The target is Immunity protein 50 of polymorphic toxin system, from Micromonosporaceae; the sequence shown may be one domain of it.

Target sequence: MTTPSRIDLPWRSGRGFRVWRYGVGHSQLLLRSPGDGERPSFHILFEAVEFMKLRRGYPDLVLRLAADDERAEFAELDSLTVPQLHVVLASPERTGFVACSRVTVRRIADPSTDSPDAGEVVLSMSRRTGTA

Starting binder, a 70-residue minibinder: MFIFEFIYTDDNIKFELYFDDDDKYKLLIWDLDDDDPIIYLISKNVKVEINDDNTATVEYEGKEYKLYKQ

Modelled complex:
Amino acid sequence: MTTPSRIDLPWRSGRGFRVWRYGVGHSQLLLRSPGDGERPSFHILFEAVEFMKLRRGYPDLVLRLAADDERAEFAELDSLTVPQLHVVLASPERTGFVACSRVTVRRIADPSTDSPDAGEVVLSMSRRTGTA
Amino acid sequence: MFIFEFIYTDDNIKFELYFDDDDKYKLLIWDLDDDDPIIYLISKNVKVEINDDNTATVEYEGKEYKLYKQ
Repeated sequence: MTTPSRIDLPWRSGRGFRVWRYGVGHSQLLLRSPGDGERPSFHILFEAVEFMKLRRGYPDLVLRLAADDERAEFAELDSLTVPQLHVVLASPERTGFVACSRVTVRRIADPSTDSPDAGEVVLSMSRRTGTA
Repeated sequence: MFIFEFIYTDDNIKFELYFDDDDKYKLLIWDLDDDDPIIYLISKNVKVEINDDNTATVEYEGKEYKLYKQ
């Protein structure tokens, strides 16, 4: 069985996620979908977050990149010279926005762990560099 | 481990102002409704005045709020 080395957005999680914490010292945003005895937990970690507009929870979350008509949601960042990922958190009746340098989804077998680096990477995407 | 943070809360809104490890201000705004607040992070364009009495002043949507250091 092959392990995907790179999965592009969109990602249809089929899970509800909640904002779990924002790590002040590292500009990191963590969302969790806790598992149970039959389902694993998932973590979504956003790194070097420069902007976010979120609800506390997203049922049936889909992660995707922002469409062209959604660029205005990120207008506060117009003064930045370094490109950012513009990530949309889509779910029924609510949408969230995160500007970051990297987003990583991990599957967590041990639900007691709280480490942002724990678990198997399901998806990882980083900002593009070198764009003129 | 260390968090440097100023907070204001009333029934309708909560502000959390803090520094990240890049010496930048970041402002979290919680629009408090009954069960599903909206959370904003406004980063390097935050307009804030740090006062010498362990408070900070934040202007948001034309209104001024005083935040208290935690």

Every structure and every effect described here is a computer prediction, and none has been confirmed by experiment.

The first variant combined three changes on the binder's fourth strand: I38->M, I39->D and L41->E. In the starting design, I38 packed against the target's R55, and I39 against its V19. L41 sat against the target's Y22, V49 and M52. I39 and L41 also paired backbone to backbone with the target's L54 and M52. The triple change is predicted to be severely damaging, and the model gave no reliable placement for the new side chains. A likely reason is that two acids replaced greasy residues at a largely nonpolar contact, though the three changes cannot be separated. The starting design remained the baseline.

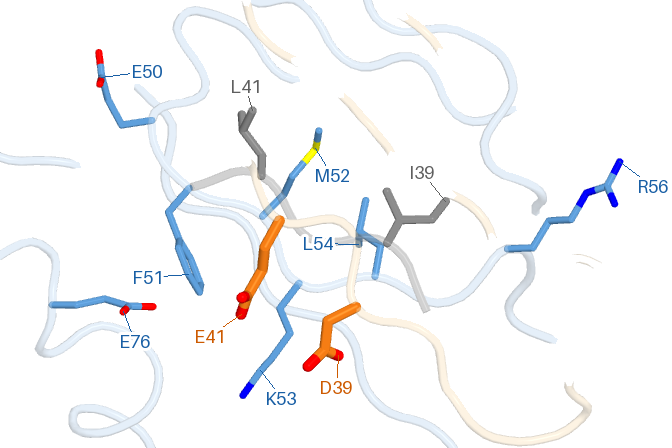
Close-up of I39->D and L41->E near the target's M52, L54 and E76, with the old side chains in gray, the new ones in orange and the target's residues in blue. The close-ups each come from a single predicted structure, whose polar contacts are dashed; the text goes by what most predictions agree on, which may be fewer bonds.

The next variant paired P37->V, on strand 4, with K44->R, in the loop that follows. P37 lay against the target's R56, while K44 only grazed its S79. Together the changes rank better than the baseline. V37 kept the contact with R56. R44 formed a salt bridge with the target's E50, packed on E76 and L80, and hydrogen-bonded to S79 through its side chain and to E76 through its backbone. The binder's D36 lost a backbone hydrogen bond to R55. Arginine's positive charge probably suits this acidic patch, but the pair was not split. Both changes were carried forward.

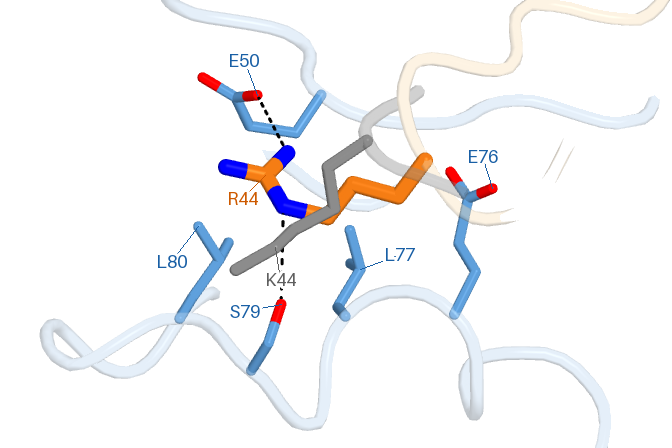
Close-up of K44->R near the target's E50, E76, S79 and L80, with the old binder laid onto the new pose.

Y40->D came alone. Y40, on strand 4 of the binder, packed on the target's K53. Predicted affinity falls sharply with aspartate here, and no trustworthy pose was produced. Charge alone would suggest that an acid should sit well beside a lysine, so the contacts do not explain the result. The baseline kept Y40.

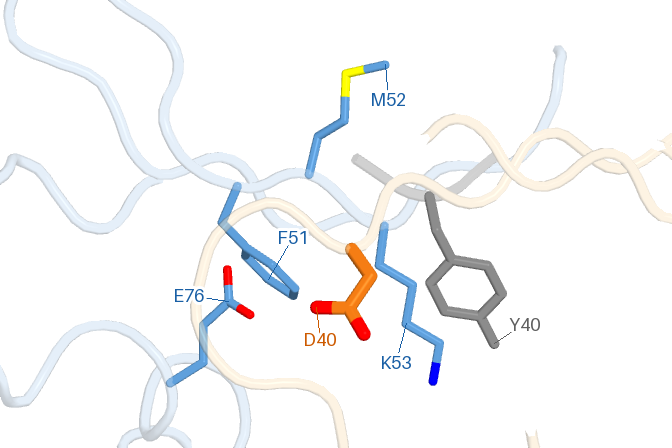
Close-up of Y40->D near the target's M52 and K53, with the variant laid onto the earlier design's pose.

Another variant joined K14->L, D21->Y and S43->T. Neither K14, on strand 2, nor D21, in a loop, had a steady contact with the target. S43, in the loop after strand 4, hydrogen-bonded through its side chain to the backbone of the target's E50 and through its own backbone to E76. This variant is predicted to bind more tightly than the baseline. T43 kept both bonds, added one to the side chain of E50 and packed against it, plausibly helped by threonine's extra methyl group. The binder's K26 lost a bond to the backbone of V49. L14 and Y21 still touched nothing steadily, and the shares of the three changes are unknown. All three joined the baseline.

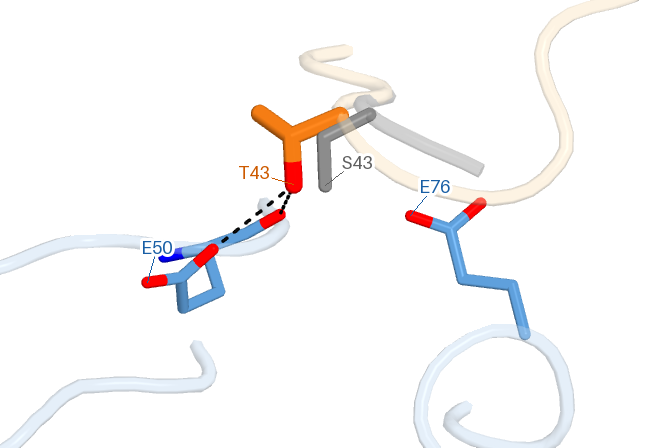
Close-up of S43->T beside the target's E50 and E76.

I42->V and N45->H were then made together. I42, near the end of strand 4, only grazed the target's E76, whereas N45, in the loop, used its side chain to hydrogen-bond to the backbone of E76. The double variant is expected to be a much weaker binder. V42 still made only glancing contact, with E50, F51 and E76, and H45 held nothing steadily. Nearby, T43 lost its bond to the side chain of E50, and R44 lost both its salt bridge with E50 and its packing on L80. The loss of polar contacts around E50 and E76 may account for the drop, but neither change can be blamed alone. Neither was kept.

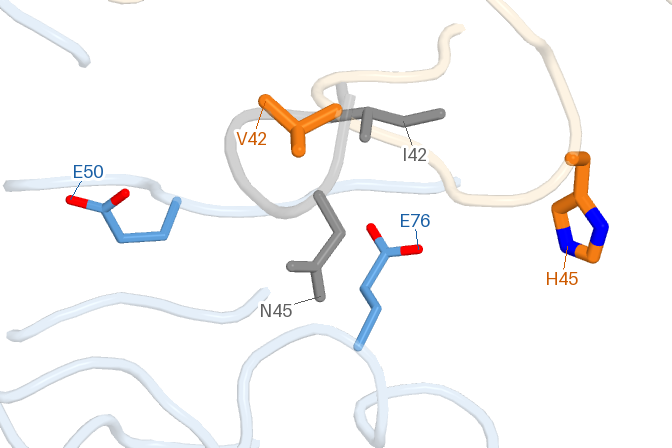
Close-up of I42->V and N45->H near the target's E50 and E76.

D53->E altered a binder loop residue with no steady contact to the target. The change is predicted to be tolerated, with no real gain or loss. E53 also stayed clear of the target, and both side chains are acidic, which fits a neutral result. Elsewhere, D36 no longer packed on R55, nor T43 on E50, without visible cost. The baseline retained D53.

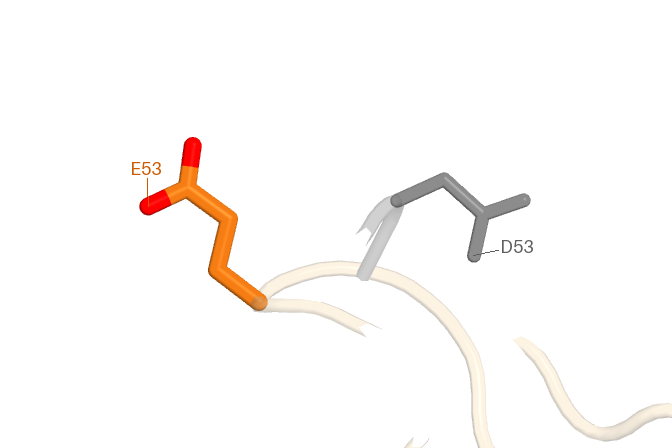
Close-up of D53->E, with the old binder laid onto the new pose and no target residue near enough to be drawn.

Three strand 4 changes followed as a set: D36->R, I38->W and I39->M. D36 formed a salt bridge with the target's R55 and packed on it; I38 also packed on R55; I39 paired backbone to backbone with L54. The set ranks far worse than the baseline. The binder shifted on the target, W38 moved to K53, and M39 packed on M52 without the pairing to L54. R36 now lay close to R55, and this meeting of two positive charges is a likely contributor, though not an isolated one. The loop also lost contacts between T43 and E50 and between R44 and E76. The baseline was unchanged.

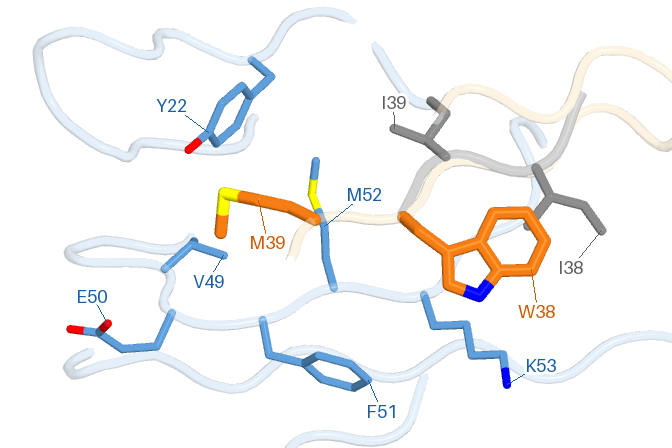
Close-up of I38->W and I39->M near the target's M52 and K53, with the old binder laid onto the new pose.

K26->H was a single change on strand 3 of the binder. K26 reached the target with two side-chain hydrogen bonds, one to the backbone of V24 and one to S27. With histidine, the variant is predicted to bind far more weakly. H26 merely brushed Y22 and S27, and R44 lost its packing on E76. Histidine is shorter than lysine and probably cannot make the same reach. K26 stayed in the baseline.

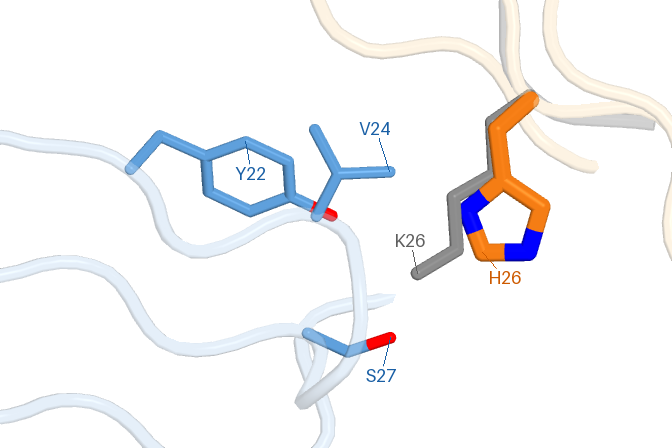
Close-up of K26->H near the target's Y22, V24 and S27.

R44->M tested the loop arginine by itself. In the baseline, R44 held a salt bridge with the target's E50 and packed on E76 and L80. Its replacement is predicted to be highly damaging. M44 made no steady contact, even though K26 gained a bond to the backbone of V49 and I42 packed on F51 and E76. Methionine has no charge to offer E50, which is the simplest explanation. R44 remained.

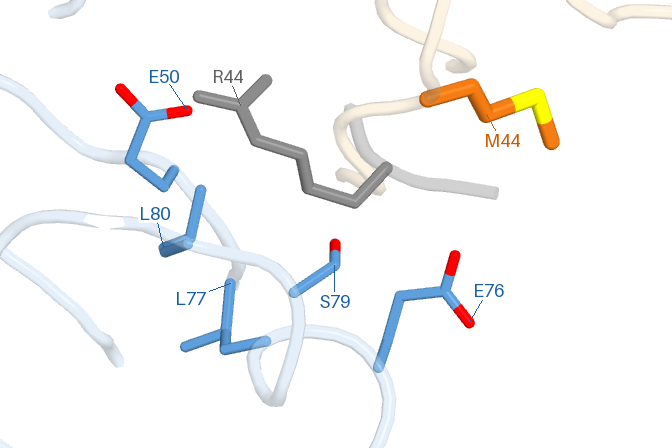
Close-up of R44->M near the target's E50, E76 and L80.

Y18->H, L41->A and R44->Y were changed together. Y18, on strand 2, packed on the target's V24; L41 filled the area around Y22, V49 and M52 and paired with M52; R44 held E50, E76 and L80. Predicted affinity falls a long way, and the model could not place the new side chains with confidence. The loss of arginine's charge at position 44 probably contributed, but the other two changes may have done so as well. None was adopted.

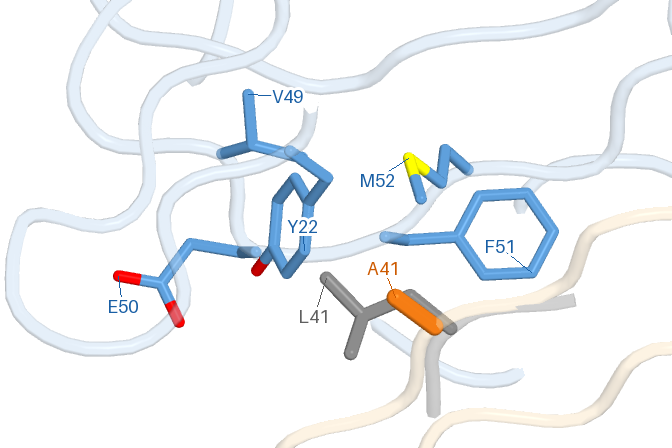
Close-up of L41->A near the target's Y22, V49 and M52.

F2->Y changed a binder loop residue that just touched the target's V24. The variant ranks about level with the baseline. Y2 made the same slight contact, and D36 lost its packing on R55. Both side chains are aromatic and similar in size, so little difference would be expected. F2 was kept.

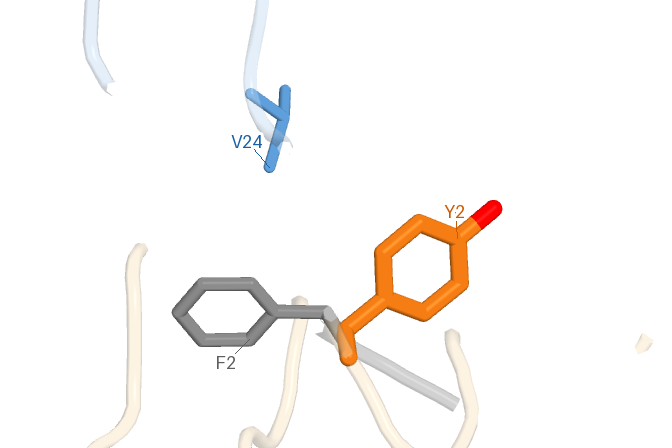
Close-up of F2->Y beside the target's V24.

I39->D and L41->I formed another strand 4 pair. I39 was paired with the backbone of the target's L54, and L41 with that of M52, where its side chain also met Y22 and V49. The double change is predicted to be severely damaging, again without a dependable pose. Isoleucine is still greasy, so the acid at 39 is the likelier problem, but this variant cannot prove it. The baseline stood.

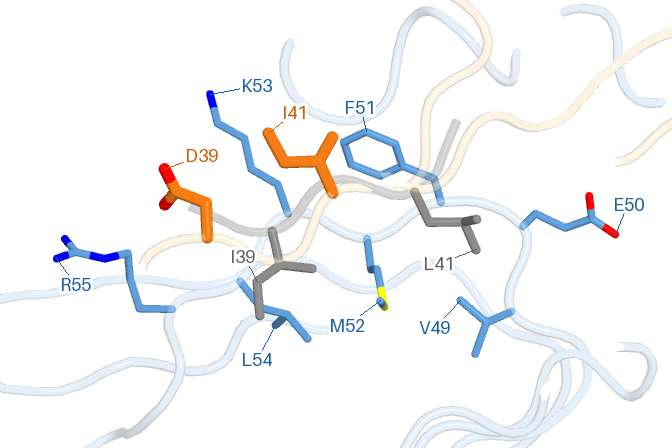
Close-up of I39->D and L41->I near the target's V49, M52 and L54.

K26->Y was combined with L41->F. K26 bonded to S27 and to the backbone of V24 on the target, while L41 packed on Y22, V49 and M52 and paired with M52. The pair is expected to be a far weaker binder, and its contacts could not be modelled reliably. Phenylalanine is bulkier than leucine and may not fit the same space, though the change at 26 could matter equally. Both original residues stayed.

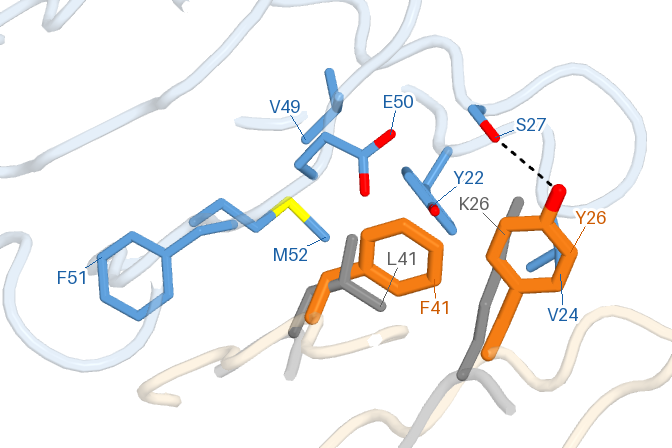
Close-up of K26->Y and L41->F near the target's Y22, S27 and M52.

Y40->T returned to strand 4, where Y40 packed on the target's K53. As a lone change, it is predicted to be advantageous. Yet T40 only skimmed M52 and K53, and R44 lost its packing on E76. The contacts therefore do not explain the gain; it shows only that the tyrosine's packing was not essential in the model. T40 entered the baseline.

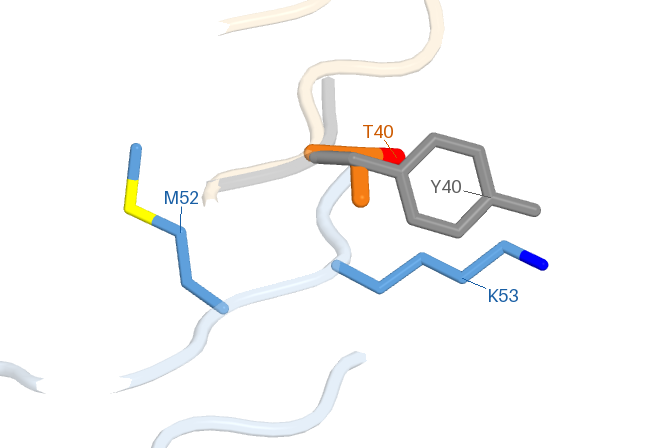
Close-up of Y40->T near the target's M52 and K53.

V37->E, I39->F and L41->R were made together. V37 packed on the target's R56, I39 paired with L54, and L41 combined its nonpolar contacts to Y22, V49 and M52 with backbone pairing to M52. This variant ranks much worse. The binder shifted. E37 made a backbone hydrogen bond to R55 but lost the packing on R56, while F39 kept its pairing and packed on V19, R55 and R56. R41 gained a salt bridge with E76 but lost leucine's contacts, a trade that probably cost more than it gave. K26 exchanged its bonds to V24 and S27 for one to the backbone of V49, D36 lost its salt bridge with R55, and the binder's D20 came near the like-charged E50. Y18 gained a bond to Y22. The baseline did not change.

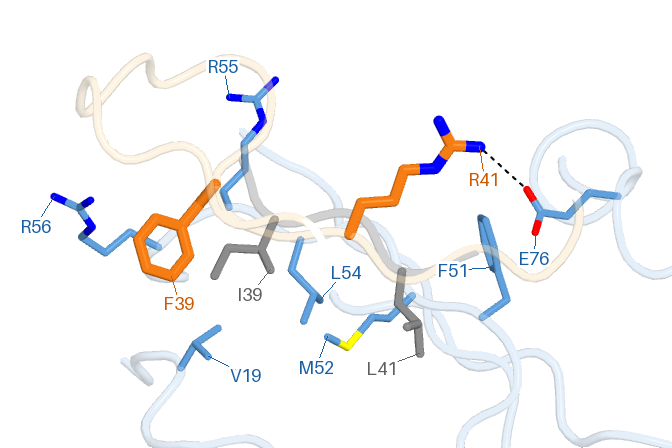
Close-up of I39->F and L41->R near the target's V19, M52, L54 and E76.

The next variant joined T40->E and T43->V. T40 barely met the target's M52 and K53; T43 hydrogen-bonded to both the side chain and the backbone of E50 and packed against it. Together, the changes are predicted to weaken binding greatly. E40 packed on K53, but V43 kept only the packing on E50. Valine's side chain cannot hydrogen-bond, a probable part of the loss. V37 gained backbone pairing with R56, while L41 lost its contact with V49. Both threonines stayed.

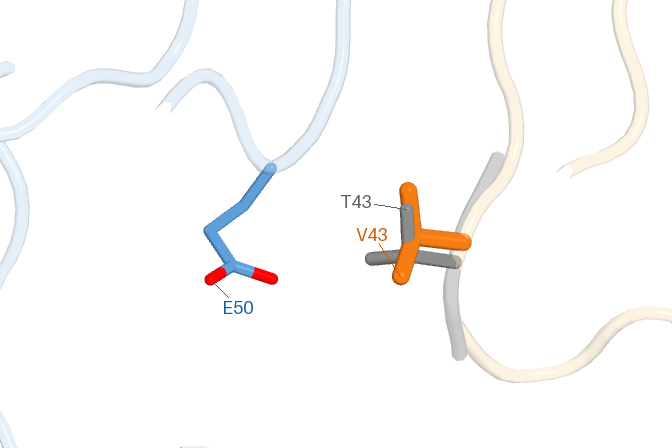
Close-up of T43->V beside the target's E50.

I42->L swapped one greasy side chain for another of the same size near the end of strand 4. I42 had only light contact with the target's E50 and E76. The single change is predicted to bind more tightly than the baseline. L42 packed on F51 and E76, and R44 gained a backbone hydrogen bond to E76. Leucine's different branching probably lets it meet F51 better. L42 was carried forward.

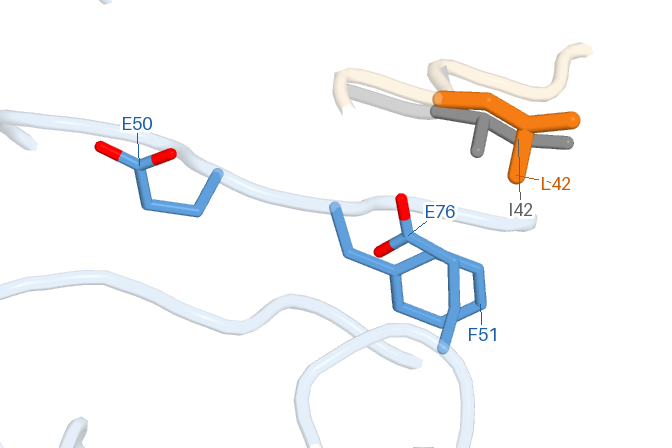
Close-up of I42->L near the target's F51 and E76.

Y60->W altered strand 6 of the binder, at a position with no steady target contact. Predicted affinity falls heavily. W60 did not touch the target either, but the binder's placement shifted. D33 lost a salt bridge with R55, R44 its backbone bond to E76, and N45 its side-chain bond to the backbone of E76. The larger tryptophan may have disturbed the binder's own packing, with effects felt at the interface. Y60 was retained.

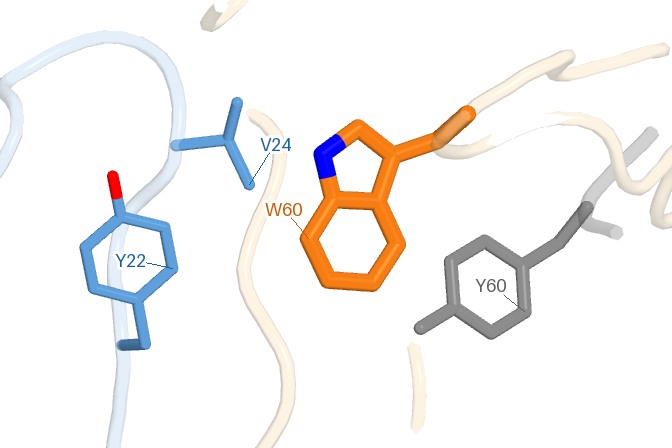
Close-up of Y60->W with the target's Y22 and V24, the old binder laid onto the new pose.

The best design overall was the variant that added I42->L. It carries K14->L, D21->Y, P37->V, Y40->T, I42->L, S43->T and K44->R, and ranks far better than the starting design.

Best design: MFIFEFIYTDDNILFELYFDYDDKYKLLIWDLDDDDVIITLLTRNVKVEINDDNTATVEYEGKEYKLYKQ

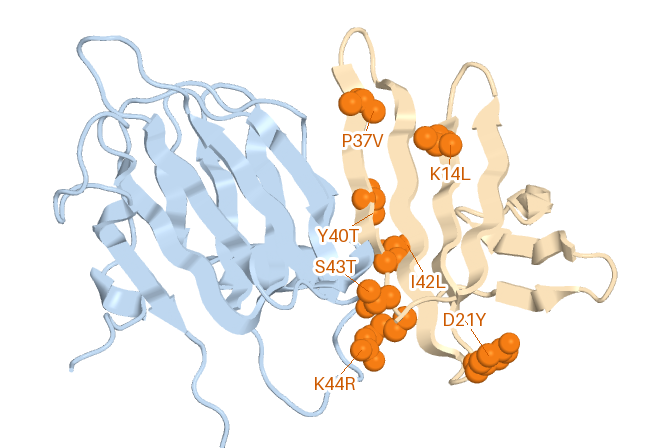
The whole final complex, with the target in pale blue, the binder in pale orange and the side chains that differ from the start as orange spheres.

For this target, the predictions favor a binder whose fourth strand runs along the target's 49 to 56 stretch and whose following loop reaches E50 and E76. Position 41 appears to want leucine, against Y22, V49 and M52: every variant that replaced it, whether with an acid, arginine, alanine, isoleucine or phenylalanine, fared far worse, though always alongside other changes. Isoleucine at 39 has similar support, with the same doubt. At 42, leucine is favored on the evidence of a single change.

In the loop, arginine at 44 is the best supported choice, since methionine alone was heavily penalized; its charge answers E50. Threonine at 43 and asparagine at 45 offer hydrogen bonds to the same region, but their value was never isolated. Lysine at 26 should stay, given the large predicted loss with histidine. An acid at 36 suits the neighboring arginines R55 and R94, and reversing its charge was part of a poor combination.

Position 40 favors small, polar threonine over tyrosine and disfavors aspartate, for reasons the contacts leave open. The predictions also advise against acids at 39 and 41, where greasy contacts dominate, and against assuming that a residue away from the target is free to change: D53 tolerated a close substitute, but Y60 did not tolerate tryptophan.